# Side-chain swaps in a minibinder against hydrogenase 2 maturation protease

The target is hydrogenase 2 maturation protease from Desulfotomaculaceae, or possibly one domain of it. Its site is mainly helical and mixes hydrophobic side chains with acidic and basic ones.

Target sequence: MDQENSKKIFVIGVGNLLLGDEGIGIHLIQAMKKERLPRYVELVDGGTAGIDLLYWLEEADYAIIVDCVEAGAEPGAIFRVPGDELLIKSKGQLISLHDINLSEVLLLATKMNKLPPTIIFGIQPEAIGYQTELSPTLQNTLPRLMQLIKKEILKIFA

Starting binder, 78 residues in three helices: SEELRRRYRRIGRRMLRVLLKYDDDFVDLMEELRRRGIDGDFREIMREILRDNPEDLEDFEEAYEAYEEVRRERRRER

Predicted complex (target, then binder):
């Protein structure tokens, strides 16, 4: 019997909970676990893994990736970028704050023919440092980010 | 599992490092194959461009084999 008969949306948060706003993707996942979501949505704590995003990307029918990015914008600004457009824009605009740039992960996944349809939500940090809490700015941004992601989820199967 | 994810991390870093070092060669070979009407398989393209670089070839092949093993283990865990 085929065990792969249901479609899945993976919402993947990446970041480091120990470095303030760098943890926004993980804080988002923790907050969304308290929400009622469709059964086809899986929430993934990706940690600081970077390249092991491939682990989830190759199994997803659709991916939403949430990360802290340095874009030179106002703190708390939210960017929504299709994964295929990130490969074009990464050369100076959106840089992940982790060991491996998201564009490099997406490049590898693309060349391996393992990249599903993907949307990246990037959030401009206010404060990076050794602390477990988000800055007040990103704490205030979190509810809006959650609503944008819920809207994105509904659009995927609409 | 966390163990499978750690293996993906190691595998991915090794593959990505080689891919980025030889990206121009990858693109060149892909274009040549396309002109001949041949679909290029990722692993076979990498093996071809790495033929004369045995350390990088060994590193890539070891990483790719580990990737396939992790994928097989993942399917068994479902």
């Amino acid at each position: 019997m085929d065990q792969e008969n249901s479609k899945k949306i993976f919402v993947i948060g990446v970041g480091n909970l120990l470095l303030g706003d760098e943890g926004i993707g993980i804080h988002l996942i923790q907050a969304m676990k308290k929400e009622r979501l469709p059964r086809y949505v899986e929430l993934v704590d990706g940690g600081t893994a970077g390249i092991d995003l491939l682990y989830w990307l190759e199994e997803a029918d659709y991916a939403i990736i949430v990360d802290c990015v340095e874009a030179g914008a106002e703190p708390g600004a939210i960017f929504r970028v299709p994964g295929d457009e990130l490969l074009i824009k990464s050369k100076g605009q959106l840089i992940s704050l982790h060991d491996i740039n998201l564009s490099e992960v997406l490049l590898l996944a693309t060349k391996m023919n393992k990249l599903p349809p993907t949307i990246i939500f990037g959030i401009q940090p206010e404060a990076i440092g050794y602390q477990t809490e988000l800055s007040p700015t990103l704490q205030n941004t979190l509810p809006r980010l959650m609503q944008l992601i819920k809207k994105e989820i509904l659009k995927i199967f609409a | 599992s966390e163990e499978l994810r750690r293996r993906y991390r190691r595998i991915g870093r090794r593959m990505l490092r080689v891919l980025l070092k030889y990206d121009d060669d990858f693109v060149d070979l892909m274009e040549e194959l396309r002109r001949r009407g041949i679909d290029g398989d990722f692993r076979e393209i990498m093996r071809e461009i790495l033929r004369d670089n045995p350390e990088d070839l060994e590193d890539f092949e070891e990483a790719y084999e580990a990737y396939e093993e992790v994928r097989r283990e993942r399917r068994r865990e479902r």

All complexes here are models, and the binding outcomes are predicted from them rather than measured. Every swap is in the binder, and each variant is made from and compared with the incumbent, the best design so far.

1. R74->M gives a poorer predicted binder. In the incumbent, this helix 3 arginine rests against target Y55 and E59 and hydrogen-bonds to the Y55 backbone. Methionine is long but cannot donate that bond, a plausible reason why the variant cannot be placed reliably.

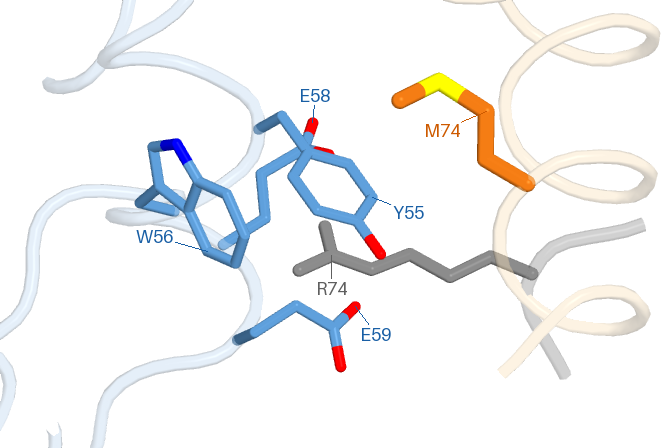
Binder R74->M near target Y55, W56, E58 and E59, with the old side chain gray, the new one orange and the target blue. Each close-up shows one of several predicted models, with close polar atoms joined by dashes; some don't hold up in repeat predictions, and the text doesn't count them.

2. With S1->Y + R5->Y + R74->W, computed binding goes down sharply. At the start of the binder, S1 grazes target Y55 and R5 leans on target W56. Bulky rings replace both, along with R74 and its backbone bond. The resulting complex is uncertain, and no one swap can be blamed.

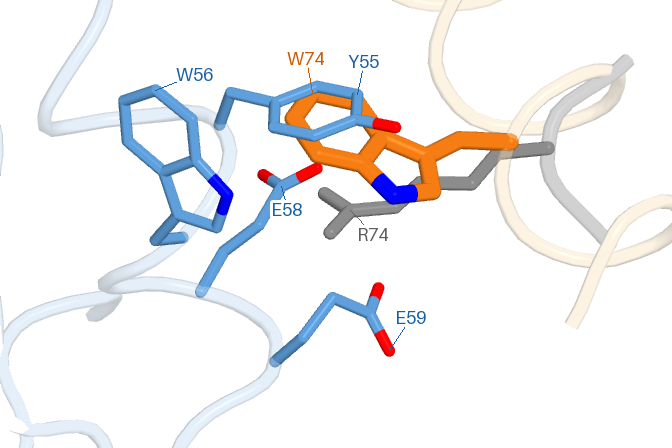
R74->W near target Y55, W56, E58 and E59, overlaid on the incumbent's pose.

3. R13->E + L20->R + F42->S is expected to be a weaker binder. Binder R13 pairs with target D99, L20 touches target E104, and F42 in helix 2 lies against target K111 and M112. Charge reversal and lost hydrophobic surface could both matter, but no dependable model emerges to separate them.

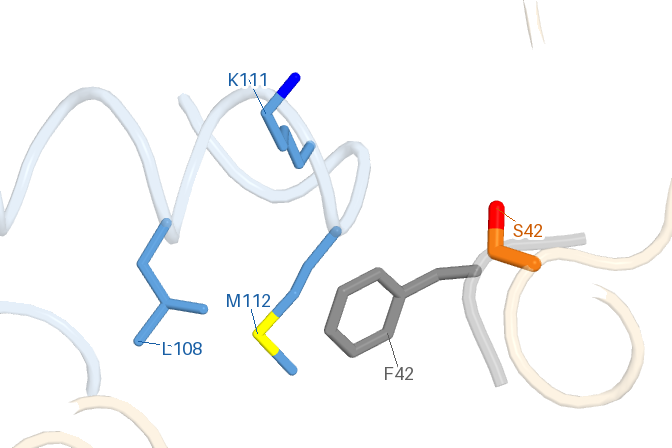
F42->S near target L108, K111 and M112, overlaid on the incumbent's pose.

4. R9->K + L16->V + F42->L makes a much poorer predicted binder. In helix 1, R9 touches target I51 and forms a salt bridge with D52, while L16 meets target E104. Each swap keeps the chemical class but shrinks the side chain. The binding mode becomes unclear, hinting that reach and shape matter somewhere among them.

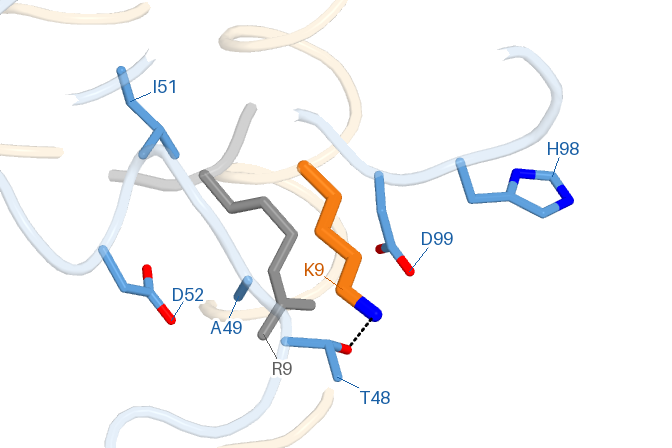
R9->K near target T48, A49, I51, D52, H98 and D99.

5. Computed binding goes down with L16->Q. Although leucine's contact is with the acidic target E104, a polar amide leaves the variant without a convincing placement. The leucine may be covering nonpolar surface, including the carbon stem of that glutamate.

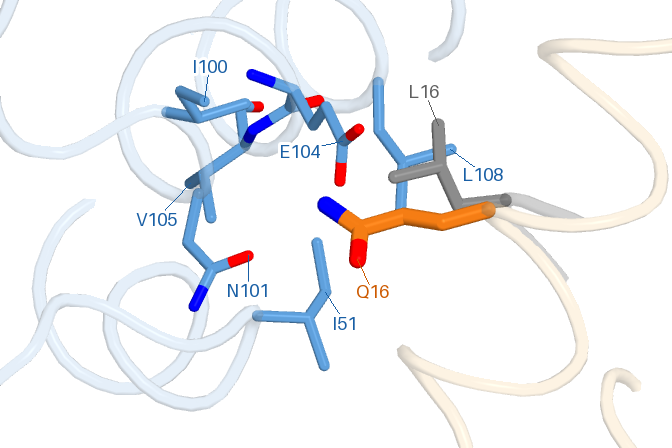
L16->Q near target I51, I100, N101, E104, V105 and L108.

6. Y8->H + F42->W + R71->Q leaves computed binding about level. Binder H8 keeps tyrosine's hydrogen bond to target E58 and its contact with L54 and Y55, but loses D52. W42 adds target L108 to K111 and M112. Q71 gives up a salt bridge to target E58 but also removes a positive charge near target K114. Gains and losses may cancel, and the incumbent stays.

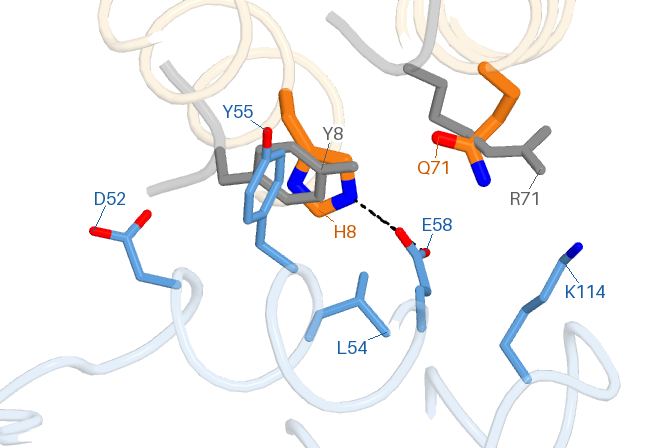
Y8->H and R71->Q near target D52, L54, Y55, E58 and K114.

7. D59->T yields a better predicted binder. Neither side chain at this helix 3 position makes lasting contact with the target, although binder M15 now reaches target L108. The effect is presumably indirect, and the contacts do not establish its cause. This variant becomes the incumbent.

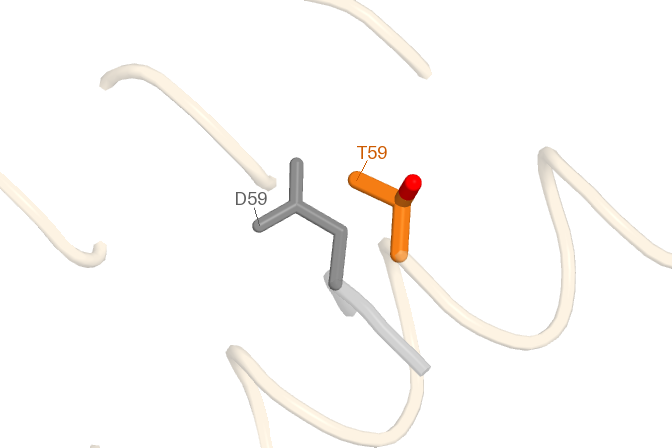
Binder D59->T, with no target residue close enough to draw.

8. R5->I + L20->I + R74->Q is expected to be a far weaker binder. In the new incumbent, R5 bonds to the backbone of target G46 and pairs with D52, while R74 forms salt bridges with target E58 and E59. No reliable complex emerges. Removing both charges seems a likely cause, though reshaping L20 beside target E104 could contribute.

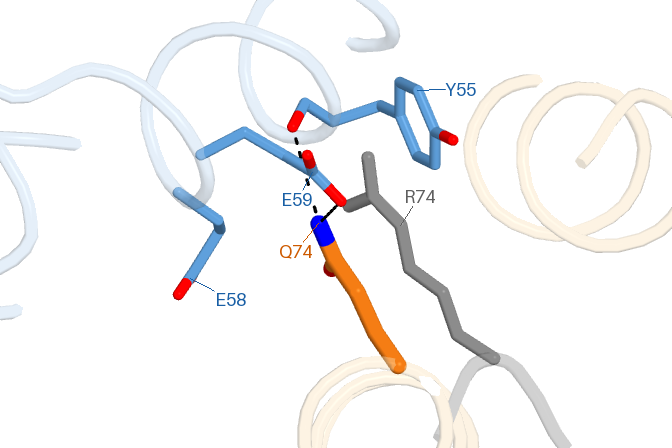
R74->Q near target Y55, E58 and E59.

9. Computed binding goes down steeply with R5->V + L16->K + F42->L. Valine cannot reproduce R5's polar bonds, and position 42 loses its ring. Binder L16 sits against target I51, E104 and L108, so lysine would bring a charge into largely hydrophobic surroundings. With the arrangement uncertain, each swap remains a suspect.

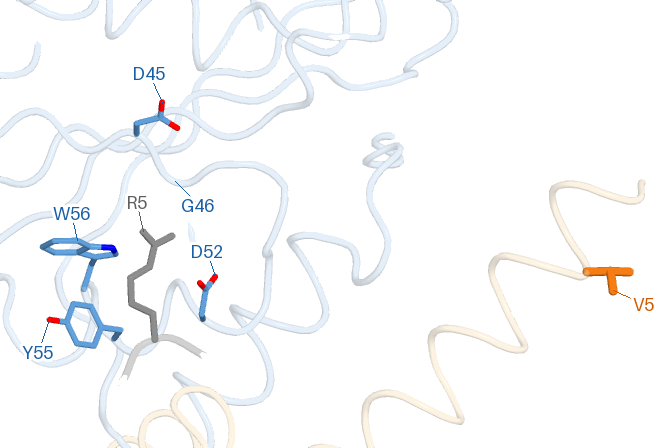
R5->V near target D45, G46, D52, Y55 and W56, overlaid on the incumbent's pose.

10. L20->F is a poorer predicted binder. The ring keeps leucine's contact with target E104 and adds L107. Elsewhere, binder R5 loses its salt bridge to target D52, and Y8 no longer nestles against target E58. Extra bulk here may shift the rest of helix 1.

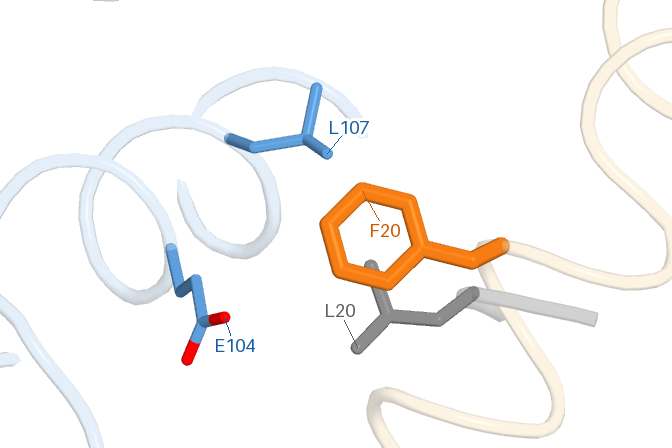
L20->F near target E104 and L107.

11. R9->M is expected to be a much weaker binder. Arginine lies along target I51 and D52 and pairs with the aspartate's charge. Methionine could mimic its carbon stem but not the salt bridge, and the variant finds no clear placement. This lone swap suggests that the charged tip matters.

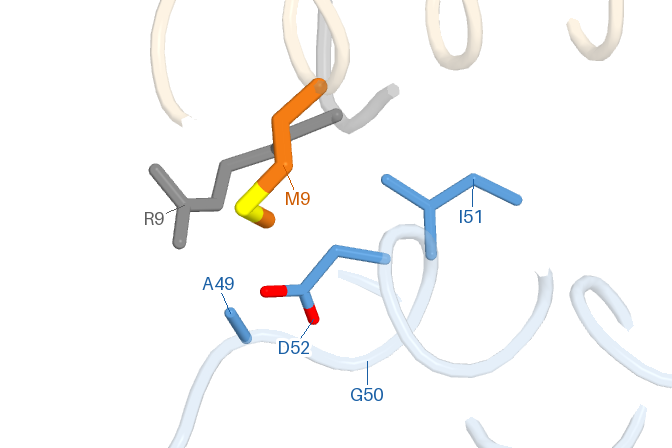
R9->M near target A49, G50, I51 and D52, overlaid on the incumbent's pose.

12. With L16->N, computed binding goes down a long way. Asparagine resembles leucine in outline but is polar, and the modeled complex becomes unreliable. Shape alone is apparently not enough against target I51, E104 and L108.

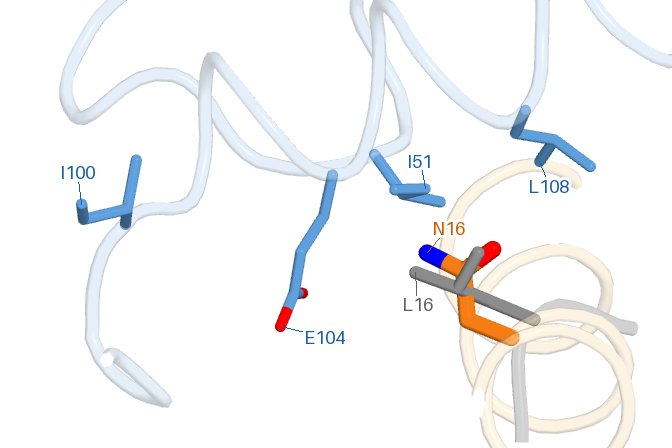
L16->N near target I51, I100, E104 and L108.

13. L16->H makes a far poorer predicted binder. Histidine still touches target I51 and E104 but misses L108. Binder R9, L19 and L20 also lose contact with target I51, L107 and E104, respectively. As with the amides, a more polar side chain seems ill-suited to this patch.

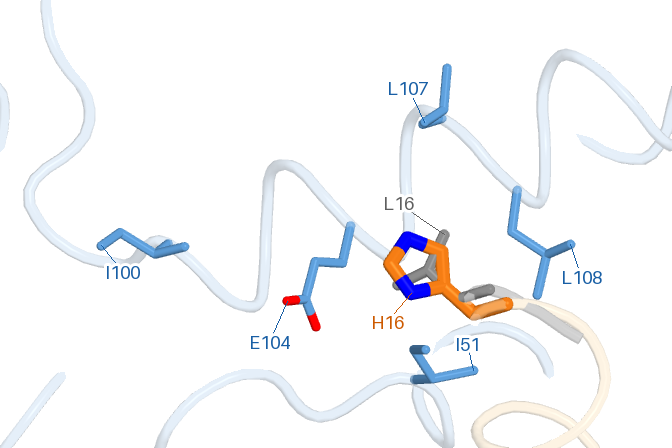
L16->H near target I51, I100, E104, L107 and L108.

14. Computed binding goes up with G12->Y. This helix 1 glycine only skims target I51 and L108, whereas tyrosine fits against I51, L54, E58 and L108 and hydrogen-bonds to E58. Binder Y67 also gains contact with that glutamate. Filling the space apparently outweighs the loss of R5's salt bridge to target D52 and of Y8's contacts with target D52 and L54. This variant is the new incumbent.

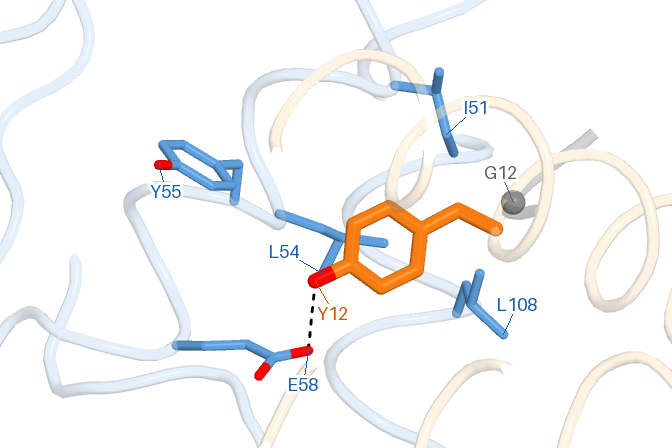
G12->Y near target I51, L54, Y55, E58 and L108.

15. R13->S + L29->V + M30->Q is expected to be a stronger binder. Position 13 goes from resting on target I51 to merely brushing it, and positions 29 and 30 have no steady target contact before or after. Binder R5 regains its salt bridge to target D52, and L16 takes up contact with target I51 as R9 loses it. Helix 1 may be settling differently, but no single swap earns the credit. All three enter the incumbent.

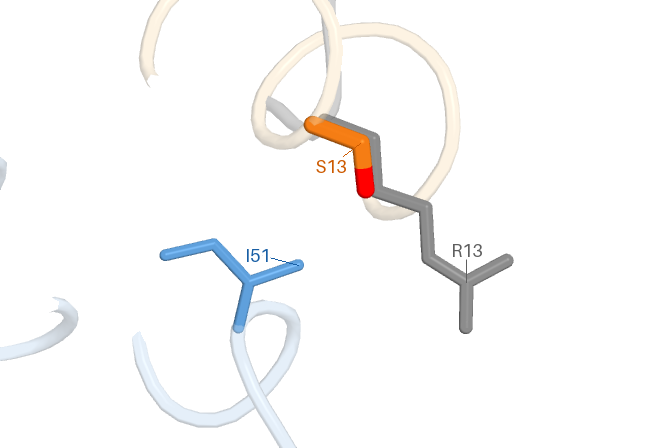
R13->S near target I51.

16. R74->M, now in this incumbent, gives a poorer predicted binder. Methionine hardly reaches target E59, losing the salt bridge there and the backbone bond to Y55. Binder R71 picks up E59, but Y12 loses its contact with target Y55 and its bond to the L54 backbone. R74 may therefore help hold Y12 in place.

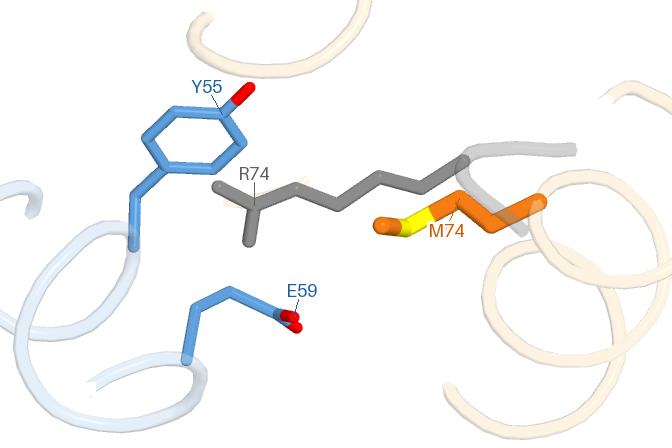
R74->M near target Y55 and E59.

17. L4->F + R9->K + F42->L sends computed binding down sharply. Binder L4 only grazes target Y55, R9 pairs with target D52, and F42 covers target K111 and M112. The variant has no trustworthy placement. R9->K and F42->L also appear together in variant 4, which casts suspicion on them without isolating either.

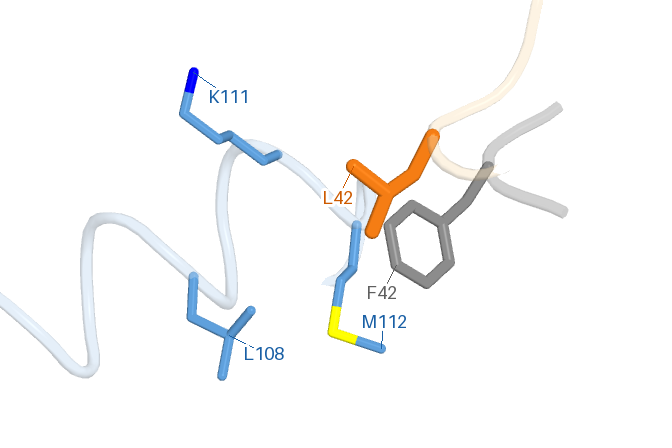
F42->L near target L108, K111 and M112.

18. R74->L is expected to be a far weaker binder. Leucine makes no lasting target contact, and binder Y12 loses the same interactions as in variant 16. R71 again pairs with target E59, and L4 and R9 gain contact with target Y55 and I51, without making up the loss. Position 74 appears to need both reach and a charged, hydrogen-bonding tip.

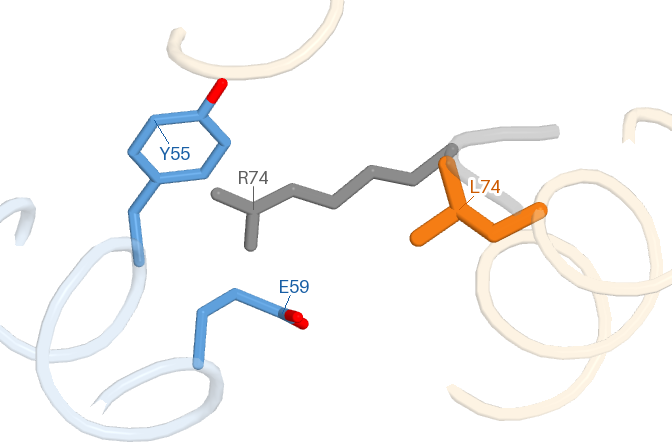
R74->L near target Y55 and E59.

19. L19->R produces a much poorer predicted binder. This helix 1 leucine lies against target L107, L108 and K111. Arginine would put a positive charge beside two leucines and a lysine, which may explain why no credible complex is found.

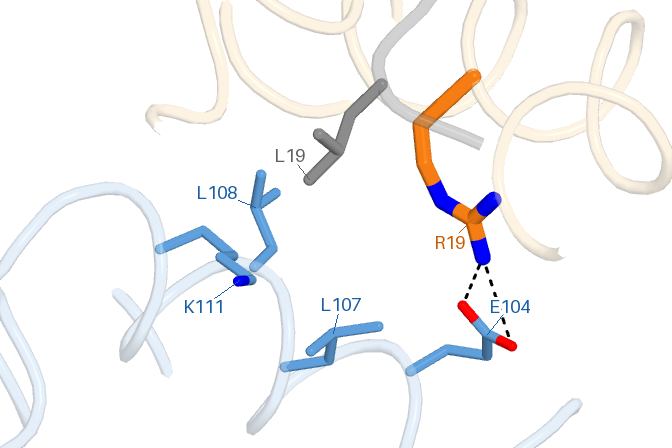
L19->R near target E104, L107, L108 and K111.

The best design is variant 15, carrying G12->Y + R13->S + L29->V + M30->Q + D59->T. It is a far better predicted binder than the start, and its interface is modeled with confidence.

Final sequence: SEELRRRYRRIYSRMLRVLLKYDDDFVDVQEELRRRGIDGDFREIMREILRDNPEDLETFEEAYEAYEEVRRERRRER

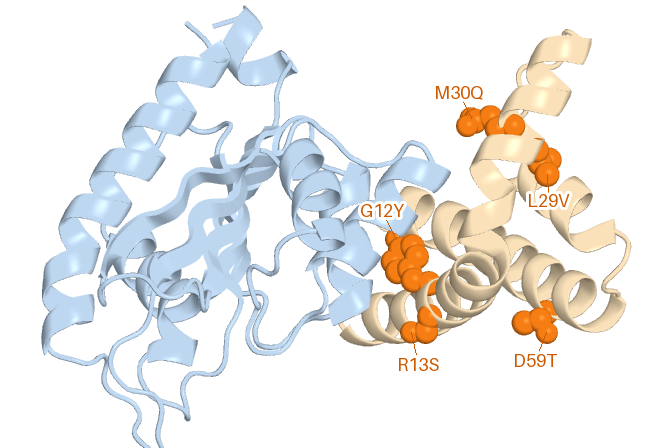
The final complex, with the target pale blue, the binder pale orange and the side chains that differ from the start as orange spheres.

The predictions favor a hydrophobic center on binder helix 1. Tyrosine at 12 fills the space by target I51, L54, Y55 and L108 while hydrogen-bonding to E58 and the L54 backbone. Leucines at 16 and 19 cover target I51, L107 and L108 between them. Binder M15, F26, F42 and Y67 extend this surface over target K111 and M112, though none is tested alone.

Around that center, the models favor arginines facing the target's acids: binder R9 at D52, and R74 at E59 and the Y55 backbone. Binder R5, R71 and R78 add salt bridges whose individual value is less certain.

The predictions argue against polar side chains at binder position 16, a positive charge at 19, phenylalanine at 20, and hydrophobic replacements for the arginines at 9 and 74.